# Nanobody substitutions at the FliW interface

The target is flagellar assembly factor FliW from Clostridium acetobutylicum.

Target sequence: MKLETQYHGIIEYNENNIINLVKGMSGFENLKKFILVGIENNEVFSLFHSMEDKETAFIVSSPFYVKADYEVNLSEELVKELKIDSEKDVLIINTVNLSKDIKKMTTNLGAPIIININKHLGKQIIISDDEKMIKYPMIHS

Starting nanobody: QLQLVESGGGLVQAGGSMRLSCAASRNIRGDEIGWHRQAPGKQRELVAKILVGSTIYADSVKGRFTISRDNTKNTVYLQMNSLKVEDTAVYYCAAASLRSGERYWGQGTQVTVSS

A model of the two together, with the target as the first chain:
């Protein structure tokens, strides 16, 4: 299968790997189907691209890359909503705010995307409104 | 916590085919798995990678190589067709884990393409 994108070329994908958000991303609530795509020559960032709008994608990364002790407590309600049977099937990704100055790049640890990779279900949840978590530095020095 | 073991390398004639395997010690559904290669005197370069089922290929291998994943065997494959002498290298399986933020490498397998 091929997805034509505005800024990332043509992406080859398997339709069985489309991630269905039970509630769309904040500010993009009408977009519910996404695919997680690697970025050439970048092993920290990935692309979380809409299947429903060729211009909409999010740069994402693992929160554990920047904060090894990062924790998300999944409520029983969320576990049921995403049909999570095992921790091994849970993926956590966070959006990245790019900057031309790499020291100013941040990741939003306050609003992770929780994905059941076995059931292909996901949800962006809000766990903190603390500015330090919402704009968490990608680079520490 | 993640071990990667490559197999399937060896000697092959130009124009031939070969399949490499990368066996993982655990479930790899949440990891980006890829093949890199390093020829003598050259930098290691990406060959192909797969994340959740989306794929990226280096331009030099597009249309000749296919990466695939069997999640029931925790194994990633690289099917290499129409091999060229320029494909001669040590091929490494690598993972970038979205679960831990860590990167893992296998020990590599030699592929030699003779003319």

All structures and binding effects described here are computed, and none has been measured.

## CDR2 and the flanks of CDR3

The first trial is I56N, in CDR2 (numbering runs sequentially along each chain). With it, the nanobody is predicted to bind just as poorly as the start. Neither can be placed reliably on FliW, so there are no contacts to compare, and the start remains the working design.

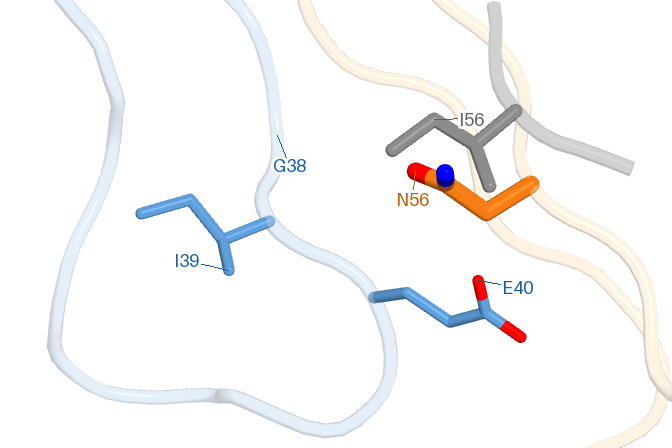
I56N near FliW Gly38, Ile39 and Glu40, with the old side chain gray, the new one orange and target residues blue. Here and below, any dashes link polar atoms that lie close in one sampled model; a bond that most other predictions lack is treated as absent in the text.

The A96Y variant, in CDR3, is computed to bind better than the working design. A credible complex now forms, with Tyr96 against FliW Glu43 and Val44. The ring probably supplies a contact surface that alanine's methyl group cannot, and we carry it forward.

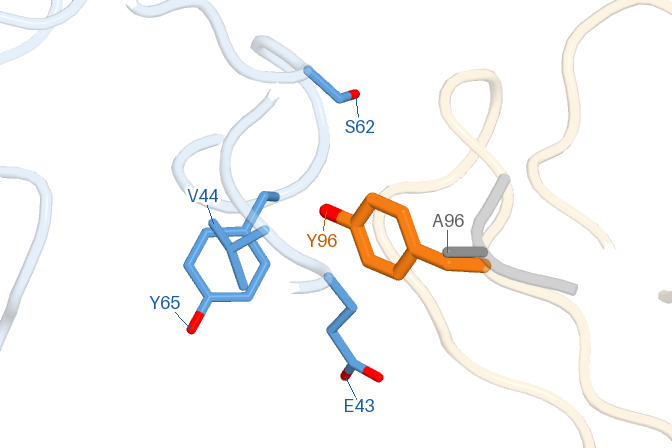
A96Y with FliW Glu43, Val44, Ser62 and Tyr65.

Relative to the working design, R103Y in CDR3 makes the predicted interaction far weaker. Arg103 lies against FliW Glu43 and forms a salt bridge with it. Tyrosine cannot pair charges this way, which may be why the variant has no settled position.

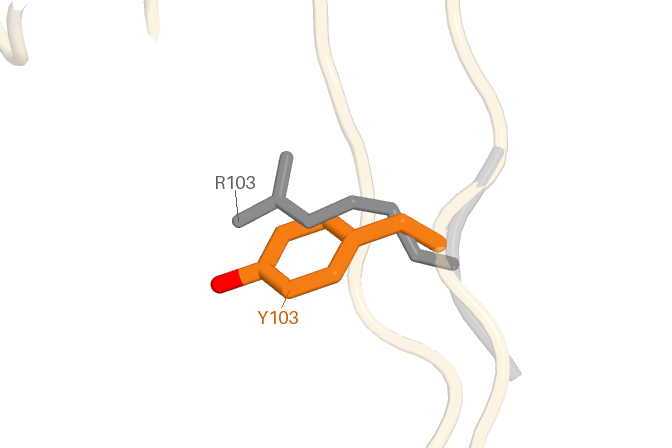
R103Y, with the old binder laid onto the new pose and no target residue near enough to draw.

Together, R29T in CDR1 and Y96H are predicted to weaken binding greatly. Arg29 contacts FliW Ile117 and hydrogen-bonds to Asn118, while Tyr96 covers the target's Glu43 and Val44. Both replacements are smaller and the placement becomes uncertain, but we cannot apportion the blame.

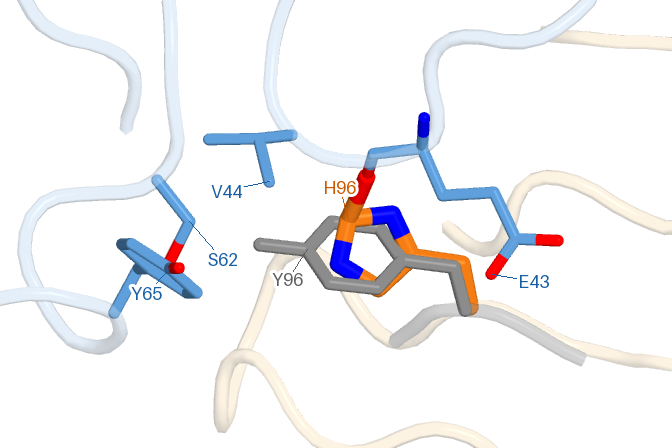
Y96H with FliW Glu43, Val44, Ser62 and Tyr65.

If Y96M and R103N go ahead, the working design is expected to remain the better binder. The pair removes both the ring and the positive charge facing FliW Glu43, and no dependable complex results. Tyr96 and Arg103 stay.

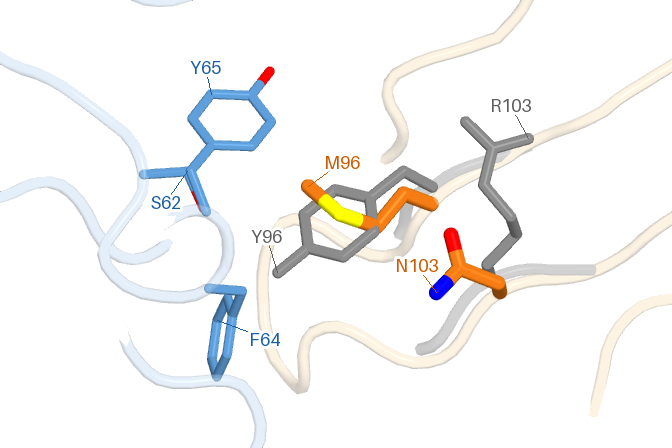
Y96M and R103N near FliW Ser62, Phe64 and Tyr65, with the old binder laid onto the new pose.

## CDR2 and the middle of CDR3

The variant with L51Y and T55H, both in CDR2, is computed to bind far worse. Leu51 rests on FliW strand residues Leu36 and Val37, whereas Thr55 only grazes the target's Glu12. Tyrosine may crowd that aliphatic contact, but the model is too uncertain to tell, and histidine could contribute.

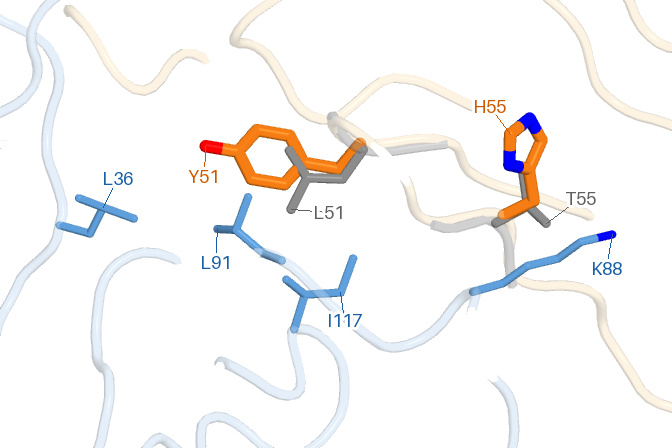
L51Y and T55H near FliW Leu36, Lys88, Leu91 and Ile117, with the old binder laid onto the new pose.

Compared with the working design, I56Q with L98N makes the modelled interaction much weaker. Ile56 lies along FliW Gly38 to Glu40, and Leu98 in CDR3 meets the target's Ser62 and Leu91. The variant loses its defined position, plausibly because polar amides are costly to bury where hydrocarbon sat.

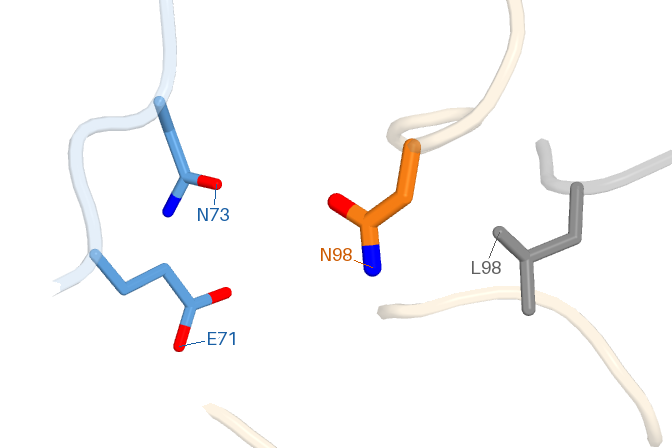
L98N near FliW Glu71 and Asn73, with the old binder laid onto the new pose.

G101P, in CDR3, is predicted to weaken binding sharply. Gly101 only brushes FliW Ser62, Phe64 and Tyr65, so lost contacts hardly explain why the variant cannot be placed. Proline may forbid a loop conformation that glycine allows.

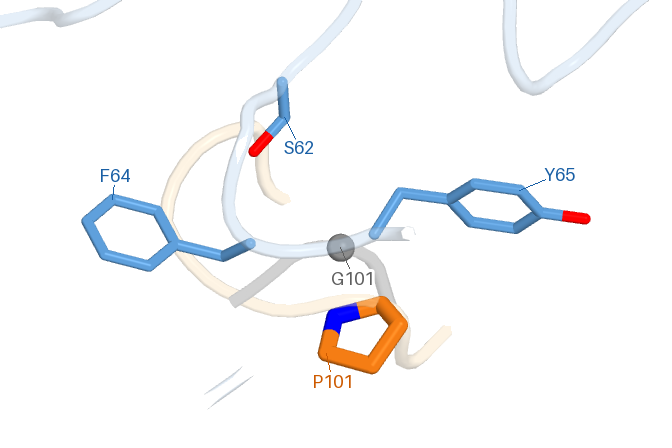
G101P with FliW Ser62, Phe64 and Tyr65.

If we make V52M in CDR2 and R99W in CDR3, the working design is expected to be the better binder by far. Val52 sits against FliW Asn17 and hydrogen-bonds to it through its backbone, while Arg99 bonds to the backbone of the target's Lys88. The variant has no trustworthy pose, and either substitution could be responsible.

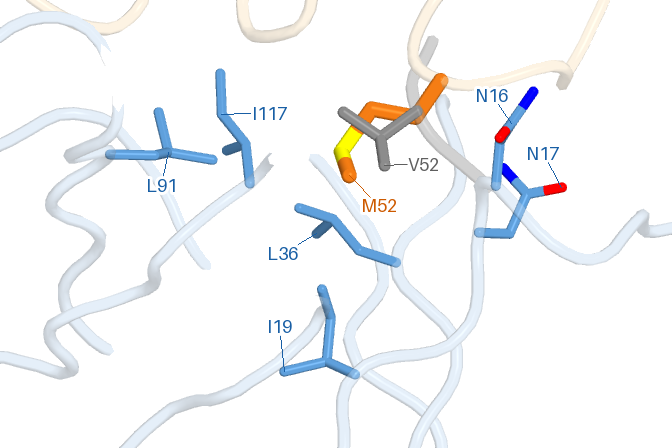
V52M with FliW Asn16, Asn17, Ile19 and Leu36.

## The loops facing FliW Leu91 and Leu36

The variant combining G30T in CDR1 with L98F is computed to bind far better and becomes the working design. Where Gly30 scarcely reached FliW Leu91, Thr30 engages both Leu91 and Ile117. Phe98 keeps the backbone hydrogen bond to the target's Ser62 and the packing against Ser62 and Leu91, then extends to Ile93.

Fuller coverage of this hydrophobic patch seems to outweigh some losses. Binder Gly53 and Ser54 give up hydrogen bonds to the backbones of FliW Leu36 and Gly38, respectively, and Tyr96 leaves the target's Val44.

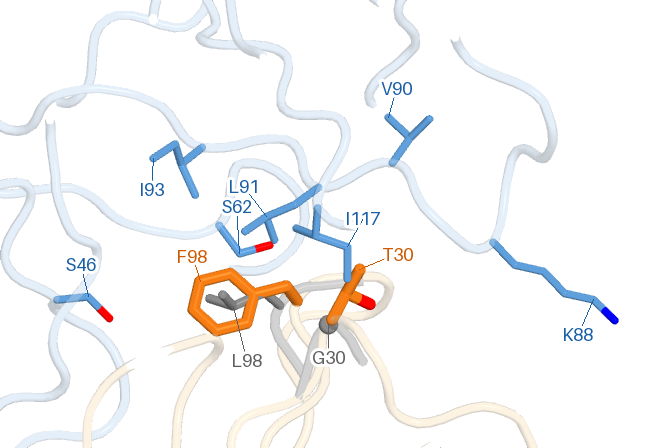
L98F and G30T with FliW Ser62, Leu91, Ile93 and Ile117.

Relative to this working design, S54R in CDR2 makes the predicted interaction far weaker. Ser54 hydrogen-bonds to the backbone of FliW Leu36 and nestles against Val37. Arginine is probably too large to sit so near the strand, and no clear binding mode survives.

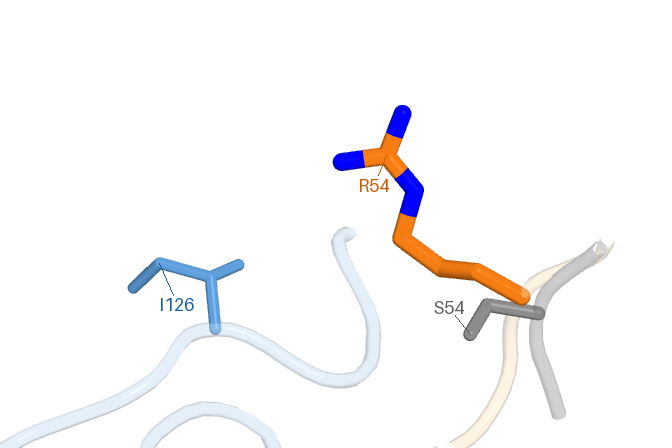
S54R near FliW Ile126, with the old binder laid onto the new pose.

The reversion F98L greatly weakens predicted binding. Leucine still meets FliW Ser62 and Leu91 but falls short of Ile93. Elsewhere, Ser54 and Tyr96 regain their earlier contacts, Arg99 loses its hydrogen bond, and binder Glu32 approaches the like-charged Glu43 of FliW. Since Thr30 is still present, this trial isolates the value of the phenyl ring.

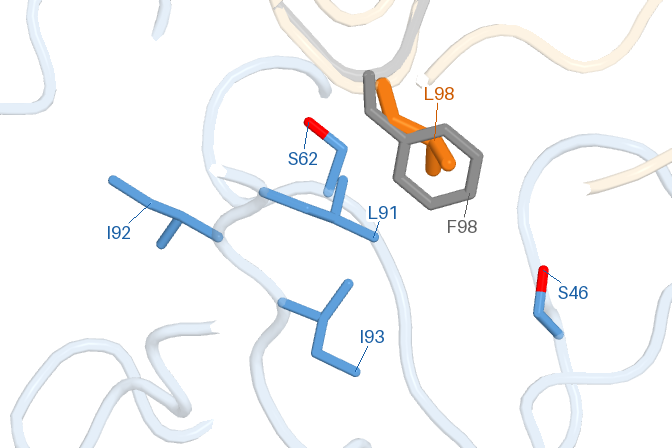
F98L with FliW Ser62, Leu91 and Ile93.

## CDR1 and CDR3 around FliW Ile117 and Ile93

If R29G goes ahead, the working design is expected to be slightly outperformed. Arg29 here forms a salt bridge with FliW Asp89 and leans on Ile117, while glycine keeps only a glancing contact with Ile117. The contacts do not explain the small gain, but Gly29 is carried forward.

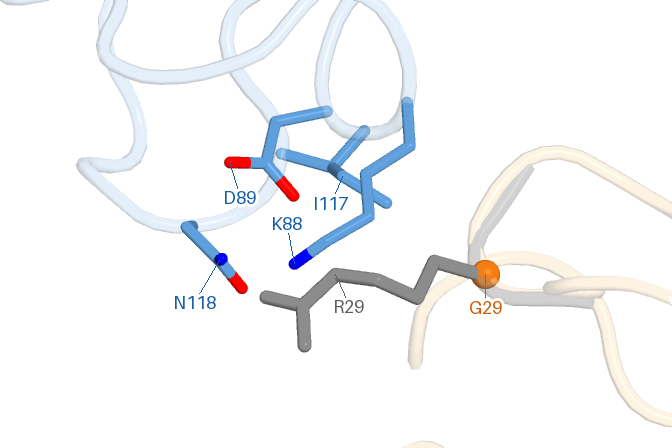
R29G with FliW Lys88, Asp89, Ile117 and Asn118.

The F98L variant, now with Gly29 present, is again computed to bind far worse. Phe98 spans FliW Ser62, Leu91 and Ile93, and this time the leucine version cannot be positioned reliably. The preference for the ring holds in both backgrounds.

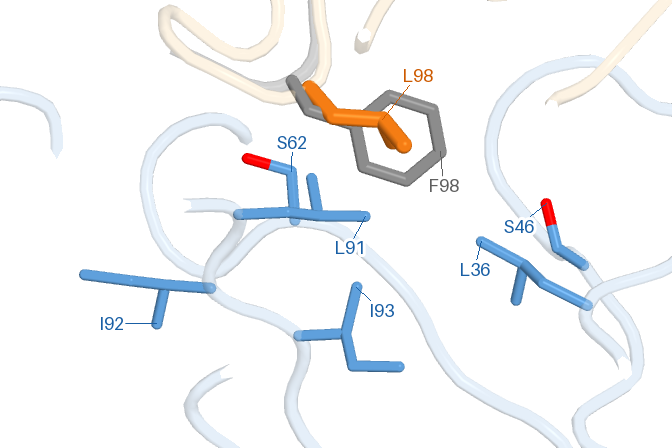
F98L with FliW Leu36, Ser62, Leu91 and Ile93.

Against the working design, F98H makes the modelled interaction much weaker. Histidine offers a ring to the same patch, yet gives no convincing complex. Taken with leucine, this suggests that position 98 needs both size and hydrophobicity.

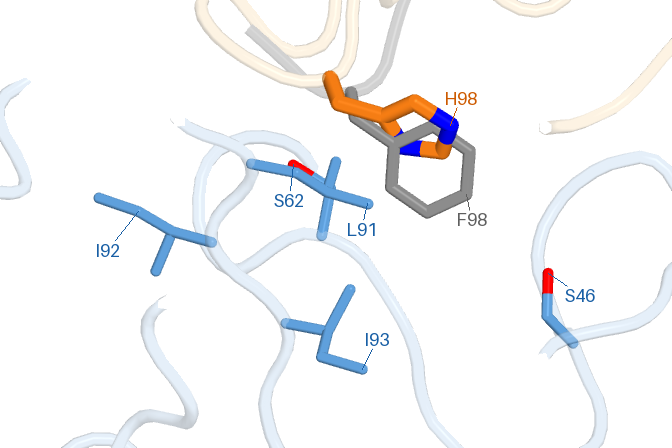
F98H with FliW Ser62, Leu91 and Ile93.

## The FliW strand at Leu36 and Val37

L51V with G101V is predicted to weaken binding severely. The first shortens a side chain touching FliW Leu36, and the second puts a branched residue where glycine skims the target's Ser62, Phe64 and Tyr65. Either could account for the ill-defined pose.

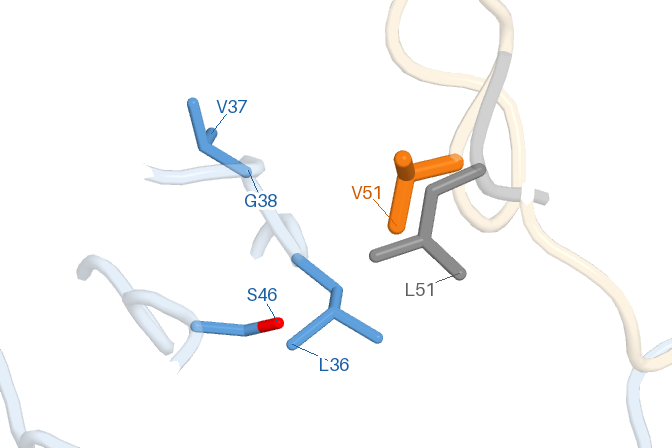
L51V with FliW Leu36, Val37, Gly38 and Ser46.

With G29A and S54T, the nanobody is expected to roughly match the working design, which we keep. Ala29 makes the same faint contact with FliW Ile117, and Thr54 preserves both the hydrogen bond to the target's Leu36 backbone and the contact with Val37. Binder Val52 gains contact with FliW Ile117, while Ile56 loses the target's Glu40. A small hydroxyl side chain seems sufficient at position 54.

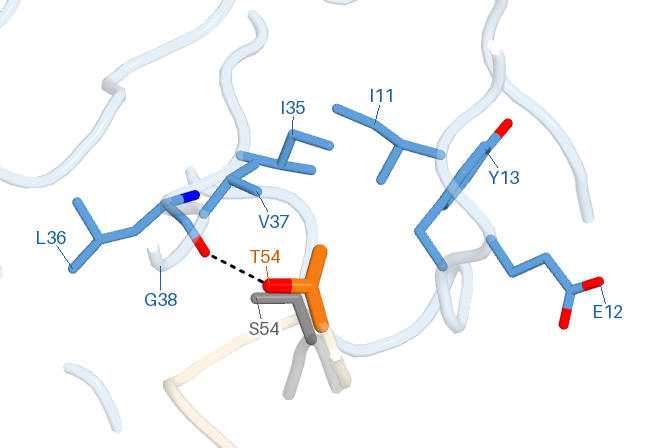
S54T with FliW Glu12, Leu36, Val37 and Gly38.

## What FliW wants from a binder

The best design carries R29G, G30T, A96Y and L98F. It is predicted to bind far better than the start, with moderate confidence in the modelled interface.

Final sequence: QLQLVESGGGLVQAGGSMRLSCAASRNIGTDEIGWHRQAPGKQRELVAKILVGSTIYADSVKGRFTISRDNTKNTVYLQMNSLKVEDTAVYYCAAYSFRSGERYWGQGTQVTVSS

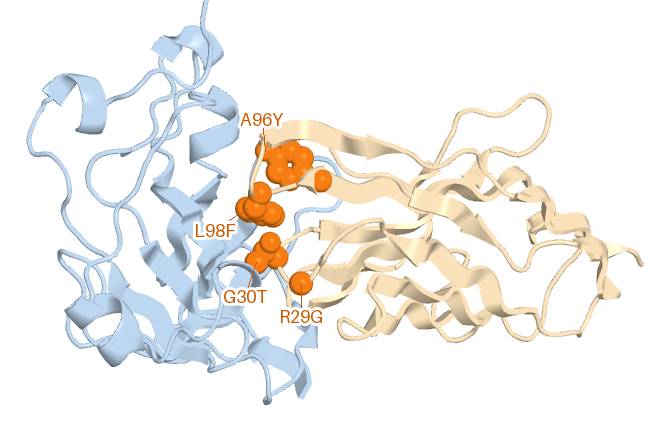
The final complex, with FliW pale blue, the binder pale orange and side chains that differ from the start as orange spheres.

The predictions favor a large hydrophobic ring at binder position 98, reaching FliW Leu91 and Ile93, and a tyrosine at 96 with an arginine at 103 against the target's Glu43. Position 54 does well with serine, and apparently threonine, bonded to the FliW Leu36 backbone. Position 29 slightly prefers glycine to arginine, despite the lost salt bridge.

Other contacts are plausible but less clearly tested. Binder Thr30 adds to the hydrophobic patch, Leu51 and Ile56 follow the target's stretch from Leu36 to Glu40, and Arg99 holds the FliW Lys88 backbone. Binder Asn27, Leu46 and Lys49 also touch the target but are never varied.

The predictions argue against leucine or histidine at 98, tyrosine at 103, arginine at 54 and proline in place of Gly101.